Engineer: The target is the (S)-ureidoglycine aminohydrolase cupin domain-containing protein from Lactuca.

Target sequence: MASLIISPPLISSSKRTKPEFKTSHSSTHGGGMIISMQRPLEEIYSIRVEKNVSKERLSELGVSKWSTWKTGKCNVPWDWHVDQLVYIEEGEVRVVPEGSERHMSFVAGDLVRYPKWFEADLWFNGYYQERYSFRAYGDD

Starting nanobody, numbered sequentially: QVQLQESGGGLVQAGGSLRLSCAASGNTISYFIMGWYRQAPGKEREFVAAITWSGRTSYADSVKGRFTISRDNAKNTVYLQMNSLKPEDTAVYYCASLQFNYWGQGTQVTVSS

Here is the predicted structure of the unmutated complex.
């Protein structure tokens, strides 16, 4: 049952190159309280989100054949060594990008694409279930 | 297919230290998010620590400051350094992949007062 498809050749002779993901932290500017003009985190981190995805779209993607992942309430660190397409079937994930004080929230019905090299803390406030498929860089 | 094998458990006096190892075989785990869980008799299995492939870590509040998770990707191995052990740390400790539901068989840690 476990996915074996994600066995990239990390054994190549030493050069595991993971770029440091060092984009924006806090975006506080100037003194005092300023209404933030910050871009949505999805744009900053190249997170693609489709809301309320239709059954036709899910069928075209073959979501019924994707692997299932589920959890209860927890907080875990996550990094992506390859793009991942996720369809959320139940629950909510709160995604806090590494180095950020802000979060994104994704819920049942959302189709989310996390890009390679994205790093975040994931927060689950209850039962959560998703389907996922790993994608090569640049694949859609 | 990944097989996980824990070692390093045993009996230790309160205040002592142990280092658990989790050796993986069958495939590399270098890009996996790896963790340790523990289960005491009659209790549910609980999260202890996790480490990403980039080296970021998270710990259960009950072990912060006392336990350190680490990895050596060249040896395909994850470690749990447990210091300042307490009787409530007594449990079977499991190495696991957070992403892929791979689990080791567990190693017993018993902390005597």
């Amino acid at each position: 049952m476990a996915s074996l498809i994600i066995s990239p050749p990390l054994i190549s002779s030493s050069k595991r190159t993971k770029p440091e993901f060092k984009t924006s932290h806090s975006s506080t500017h100037g003194g005092g309280m300023i209404i933030s003009m910050q871009r949505p985190l999805e744009e900053i981190y190249s997170i693609r989100v489709e809301k309320n995805v239709s059954k036709e779209r899910l069928s075209e993607l073959g979501v019924s054949k994707w692997s299932t992942w589920k959890t209860g309430k927890c907080n875990v660190p996550w990094d992506w060594h390859v793009d991942q397409l996720v369809y959320i079937e139940e629950g909510e994930v709160r995604v806090v990008p590494e180095g950020s004080e802000r979060h994104m929230s994704f819920v049942a019905g959302d189709l989310v694409r996390y890009p390679k090299w994205f790093e975040a803390d994931l927060w689950f406030n209850g039962y959560y279930q998703e389907r996922y498929s790993f994608r090569a860089y640049g694949d859609d | 297919q990944v097989q996980l094998q824990e070692s390093g458990g045993g009996l230790v006096q309160a205040g002592g230290s142990l280092r658990l190892s989790c050796a993986a075989s069958g495939n590399t785990i270098s890009y996996f998010i790896m963790g340790w869980y523990r289960q005491a008799p009659g209790k549910e299995r609980e999260f202890v620590a996790a480490i990403t492939w980039s080296g970021r870590t998270s710990y259960a509040d009950s072990v912060k400051g006392r336990f350190t998770i680490s990895r050596d990707n060249a040896k395909n191995t994850v470690y749990l350094q447990m210091n300042s052990l307490k009787p409530e740390d007594t449990a079977v400790y499991y190495c696991a992949s957070l992403q892929f539901n791979y689990w080791g068989q567990g190693t017993q840690v018993t902390v005597s007062s």

Analyst: All structures and binding effects here come from computational prediction, not laboratory measurement.

Engineer: The first variant combines R56S and Y102D. The binder's Arg56, in CDR2, forms salt bridges with the target's Glu98, Glu119 and Asp121, hydrogen-bonds to the backbone of Trp78 and Ala120, and rests against Pro77. Tyr102, in CDR3, makes no consistent contact. Does the pair reduce affinity?

Analyst: Yes, predicted affinity decreases, and no reliable pose emerges. Serine cannot form those salt bridges, a likely cost, though Y102D may contribute.

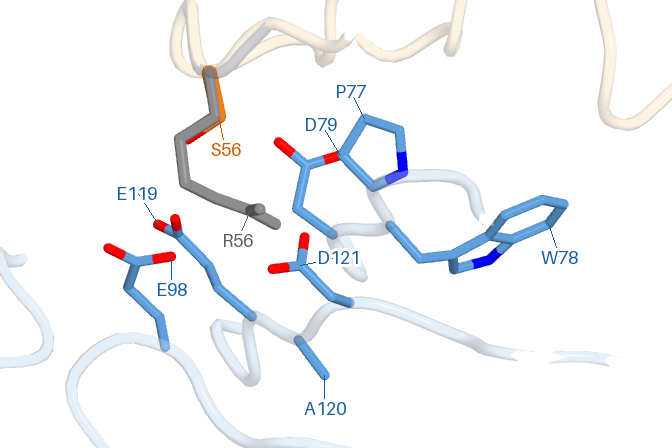
R56S overlaid on the earlier pose near the target's Glu98, Glu119 and Asp121, with the old side chain gray, the new one orange and target residues blue. Throughout, dashed lines are the polar contacts of just the one model drawn; only those that persist from model to model count as bonds in the text.

Engineer: How does binding shift, if at all, with R56E alone, at that same acidic patch?

Analyst: Predicted binding shifts sharply downward, with no dependable pose. Glutamate probably trades attraction for repulsion among the target's carboxylates.

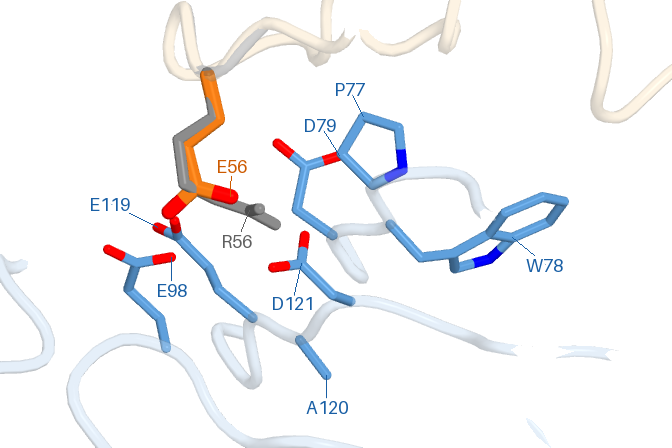
R56E overlaid on the earlier pose near the target's Glu98, Glu119 and Asp121.

Engineer: Is R56S tolerated together with T57P? Thr57, next along CDR2, only grazes the target's Pro77.

Analyst: No, much of the predicted affinity is lost, and the binder's placement is uncertain. The arginine is gone again, and proline may distort the backbone, but their effects can't be separated.

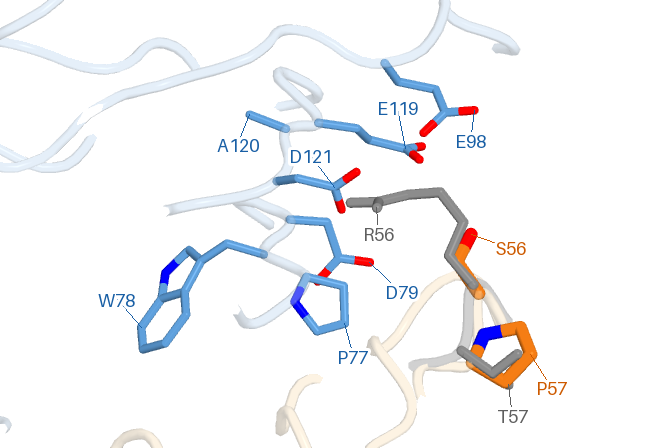
R56S and T57P overlaid on the earlier pose near the target's Pro77, Glu98, Glu119 and Asp121.

Engineer: In CDR1, Asn27 has no stable contact, while Ile33 lies against the target's Trp78. Do N27S and I33S together reduce affinity?

Analyst: Yes, computed affinity falls steeply, without a credible pose. Small, polar serine may leave the tryptophan poorly covered, although N27S could also matter. The starting nanobody remains the best design so far.

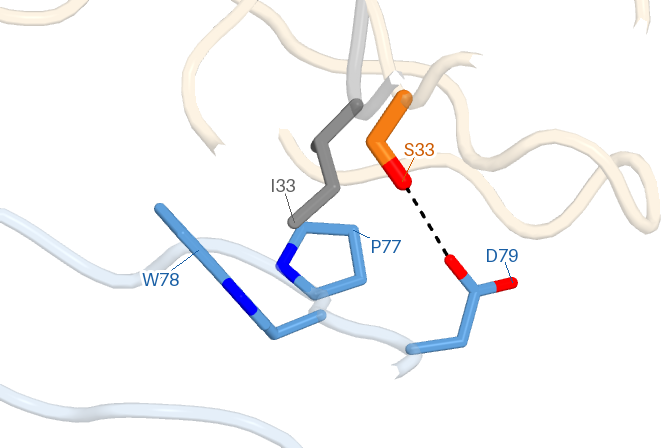
I33S beside the target's Pro77, Trp78 and Asp79.

Engineer: What happens with W53S plus Q99N? Trp53, in CDR2, touches the target's Asp79 and Trp117 and hydrogen-bonds to Asp79, partly through backbone. Gln99, in CDR3, leans on Trp78.

Analyst: Predicted binding shifts upward, making this the best design so far. In an altered pose, Ser53 keeps the bonds to Asp79 and adds one to the target's His81, while Asn99 still meets Trp78. The binder's Thr52 loses its bond to Asp79. A small hydroxyl may suit this polar spot, but neither replacement can take sole credit.

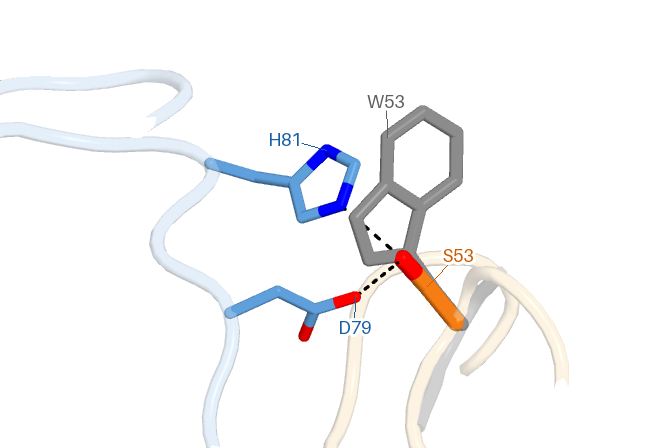
W53S near the target's Asp79 and His81, with the old binder overlaid on the new pose.

Engineer: With both carried forward, is I33M tolerated where isoleucine meets the target's Trp78?

Analyst: No, the predicted loss is large, and no trustworthy pose appears. Methionine is hydrophobic too, so isoleucine's compact, branched shape may matter.

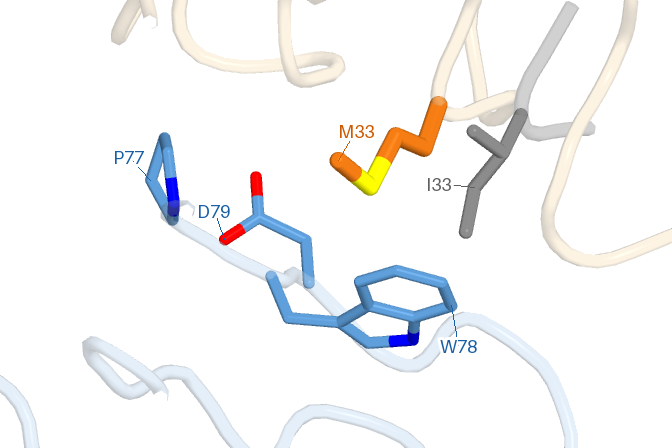
I33M beside the target's Pro77, Trp78 and Asp79.

Engineer: Does I33F, offering that tryptophan an aromatic partner, reduce affinity?

Analyst: Yes, modelled affinity drops heavily, again with the pose unresolved. The rigid ring is probably too bulky for isoleucine's space.

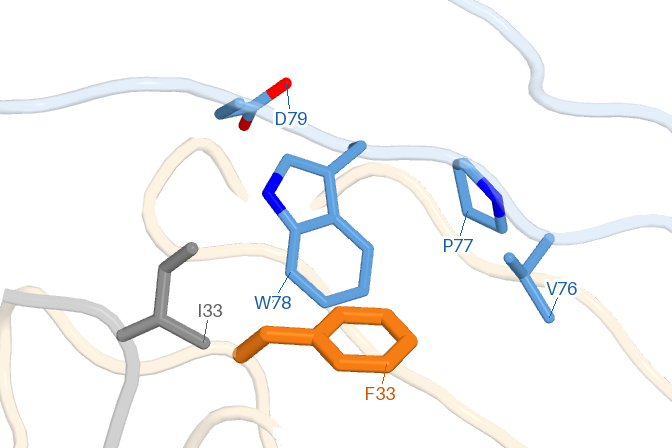
I33F near the target's Val76, Pro77, Trp78 and Asp79.

Engineer: Phe100, in CDR3, sits against the target's Phe134. How does binding shift with F100Y?

Analyst: It shifts upward in the prediction, so Tyr100 joins the best design so far. The ring still meets Phe134, preserving the aromatic pairing. No new contact explains the hydroxyl's benefit.

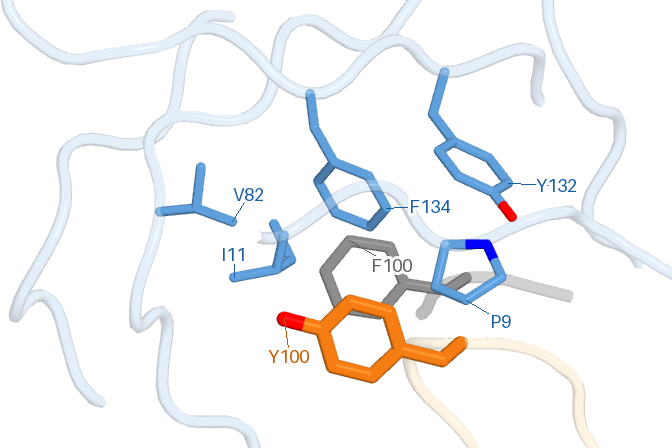
F100Y near the target's Val82, Tyr132 and Phe134.

Engineer: Is N99D tolerated on that background, where the binder's Asn99 touches the target's Trp78?

Analyst: Yes, with predicted affinity essentially unchanged. The pose moves, but aspartate keeps the contact, perhaps because it matches asparagine's size. Asn99 stays.

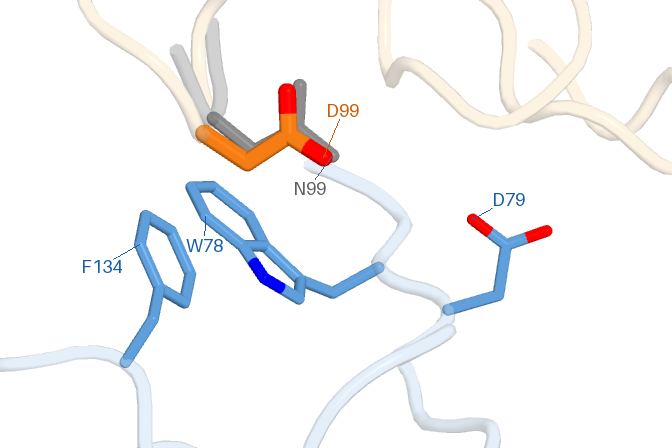
N99D near the target's Trp78, Asp79 and Phe134.

Engineer: Does I33T reduce affinity? It keeps a branched side chain where Ile33 meets the target's Trp78.

Analyst: Yes, predicted affinity decreases greatly. Thr33 hydrogen-bonds to the target's Asp79 but no longer packs against Trp78. The polar bond apparently cannot make up for the hydrophobic contact.

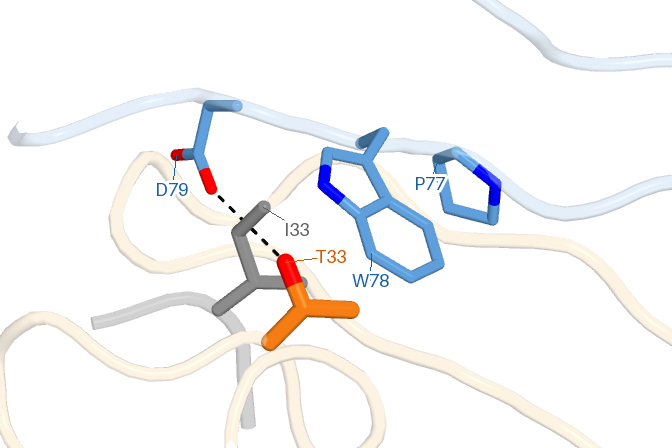
I33T beside the target's Trp78 and Asp79.

Engineer: And how does binding shift when I33R puts a positive charge at that tryptophan contact?

Analyst: Far downward, by prediction, with no convincing pose. Arginine can stack on aromatic rings, but seems too long and polar for this spot. Ile33 stays.

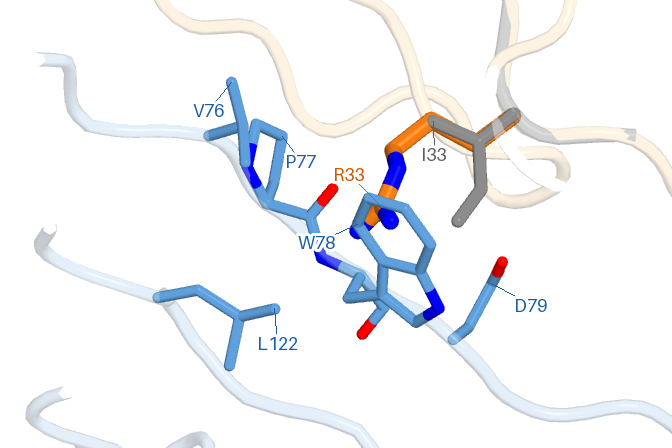
I33R overlaid on the earlier pose near the target's Trp78, Asp79 and Leu122.

Engineer: The binder's Arg56 still bridges to the target's Glu98, Glu119 and Asp121 and contacts Pro77 and the Trp78 backbone. Is R56H tolerated?

Analyst: No, predicted affinity is lost. The pose changes, and His56 merely rests against Glu98. Shorter and mostly neutral, histidine probably lacks the reach and charge this patch favors, so arginine remains.

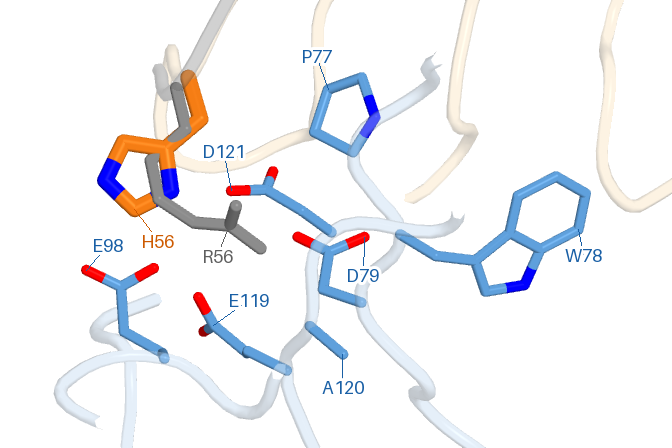
R56H near the target's Glu98, Glu119 and Asp121.

Engineer: Tyr31, in CDR1, touches the target's Ile11 and His81. Does Y31Q reduce affinity?

Analyst: No, computed affinity seems steady. Gln31 keeps His81 but loses Ile11 as the pose adjusts, suggesting the ring is dispensable. Without a gain, Tyr31 stays.

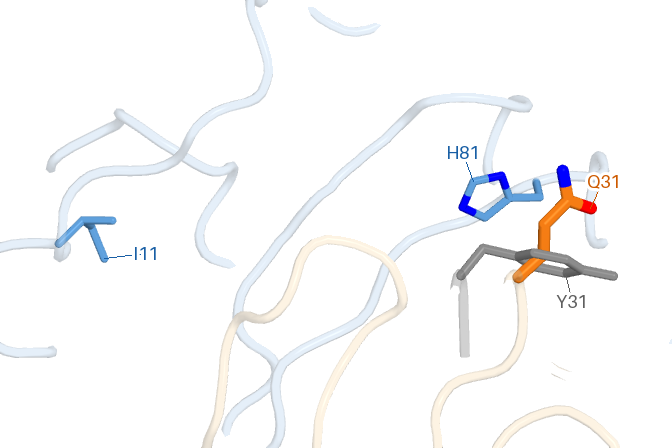
Y31Q near the target's Ile11 and His81.

Engineer: Ser58, in CDR2, hydrogen-bonds to the backbone of the target's Asn75 and lies against Pro77. Which way does binding go with S58G?

Analyst: Upward, in the prediction, and this becomes the best design so far. The pose shifts, the hydrogen bond disappears, and Gly58 only brushes Pro77. Those contacts don't explain the gain; extra room or flexibility might let neighboring residues settle better.

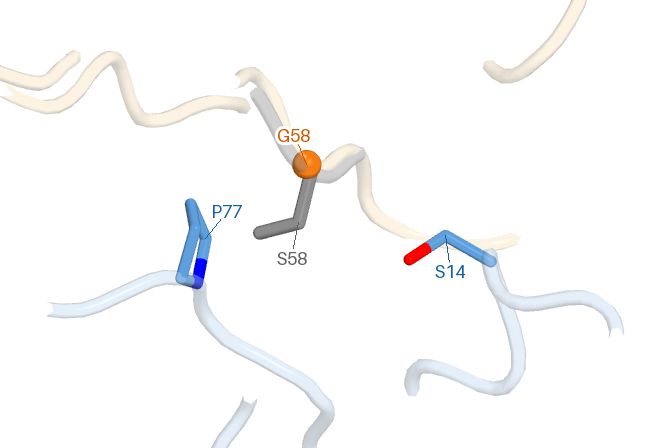
S58G near the target's Ser14 and Pro77, with the old binder overlaid on the new pose.

Engineer: Keeping Gly58, is N101F tolerated? Asn101, in CDR3, has no lasting contact with the target.

Analyst: No, modelled affinity declines, so Asn101 stays. Phe101 reaches the target's Ile6, Trp69 and Tyr132, but the pose moves. Accommodating the ring may cost more than those contacts provide.

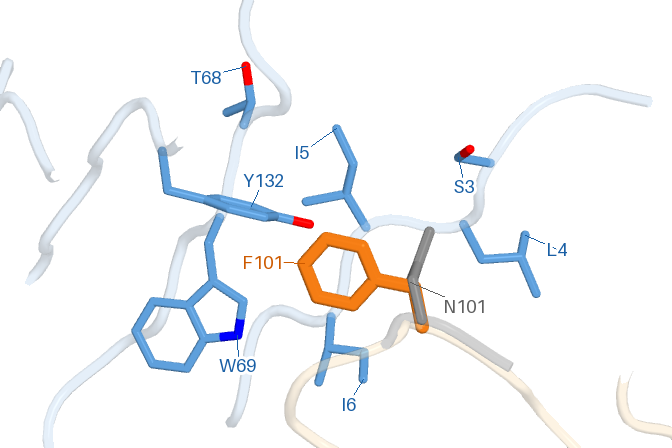
N101F near the target's Ile6, Trp69 and Tyr132.

Engineer: Does T57S reduce affinity, given the binder's Thr57 just skims the target's Pro77?

Analyst: No, predicted affinity holds about level. Serine makes the same faint contact in a shifted pose, so the methyl group seems to contribute little. Thr57 is retained.

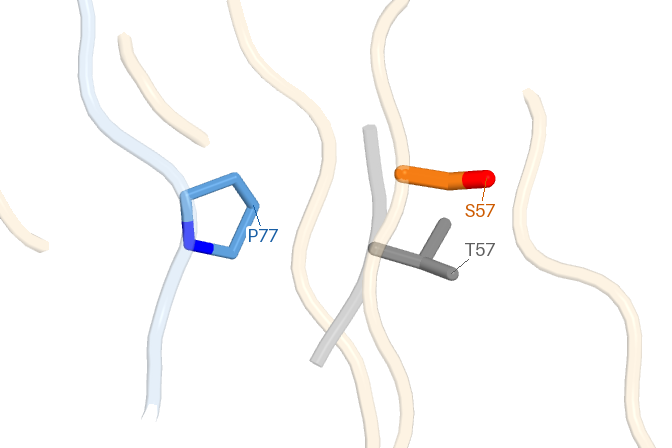
T57S beside the target's Pro77.

Engineer: Leu98, in CDR3, packs against the target's Trp78, and its backbone hydrogen-bonds to Trp69. Does binding shift with L98I?

Analyst: Predicted binding doesn't shift appreciably, though the pose does. Ile98 keeps both interactions and also packs against Trp69, while the binder's framework Phe47 picks up the target's Cys74. Either hydrophobic isomer appears to fit, and Leu98 stays.

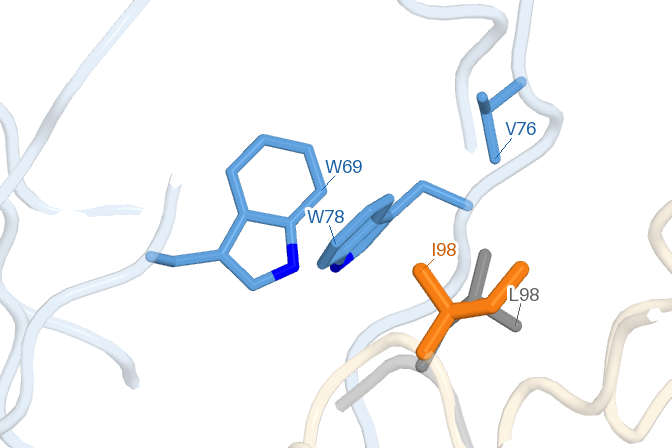
L98I near the target's Trp69, Val76 and Trp78.

Engineer: Is Y31L tolerated, where the binder's Tyr31 now rests on the target's His81?

Analyst: Yes, with computed affinity about the same, so it isn't adopted. Leu31 maintains that contact, the pose moves, and Phe47 again reaches Cys74. His81 seems to accept varied partners.

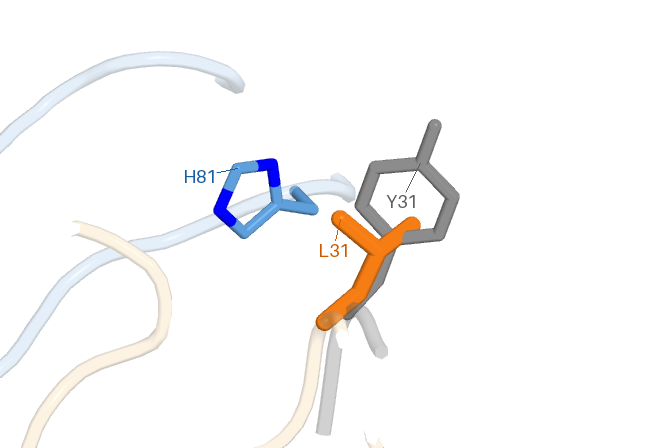
Y31L beside the target's His81.

Engineer: Which design is best overall?

Analyst: The one carrying W53S, Q99N, F100Y and S58G. It is predicted to bind far better than the start, with a confidently modelled interface.

Final sequence: QVQLQESGGGLVQAGGSLRLSCAASGNTISYFIMGWYRQAPGKEREFVAAITSSGRTGYADSVKGRFTISRDNAKNTVYLQMNSLKPEDTAVYYCASLNYNYWGQGTQVTVSS

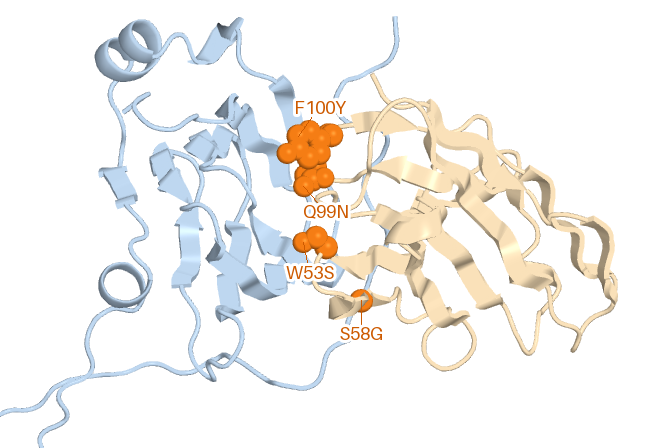
The whole final complex, with the target pale blue, the binder pale orange and side chains differing from the start as orange spheres.

Engineer: What does this target want from a binder?

Analyst: The predictions favor a long, positive arginine at binder position 56 for the target's Glu98, Glu119 and Asp121, and a compact, hydrophobic isoleucine at 33 against Trp78. Along that same target strand, the binder's Phe47, Ala50 and Thr52 provide packing, while Ser53 and Ser54 hydrogen-bond to Asp79. In CDR3, they favor leucine or isoleucine at 98, asparagine or aspartate at 99 beside Trp78, and tyrosine at 100 against Phe134. Glycine is preferred at 58, while 31 and 57 accept some variation.

They argue against removing or reversing the charge at 56, putting longer, bulkier or polar residues at 33, and adding phenylalanine at 101. Extra contacts alone do not guarantee better predicted binding.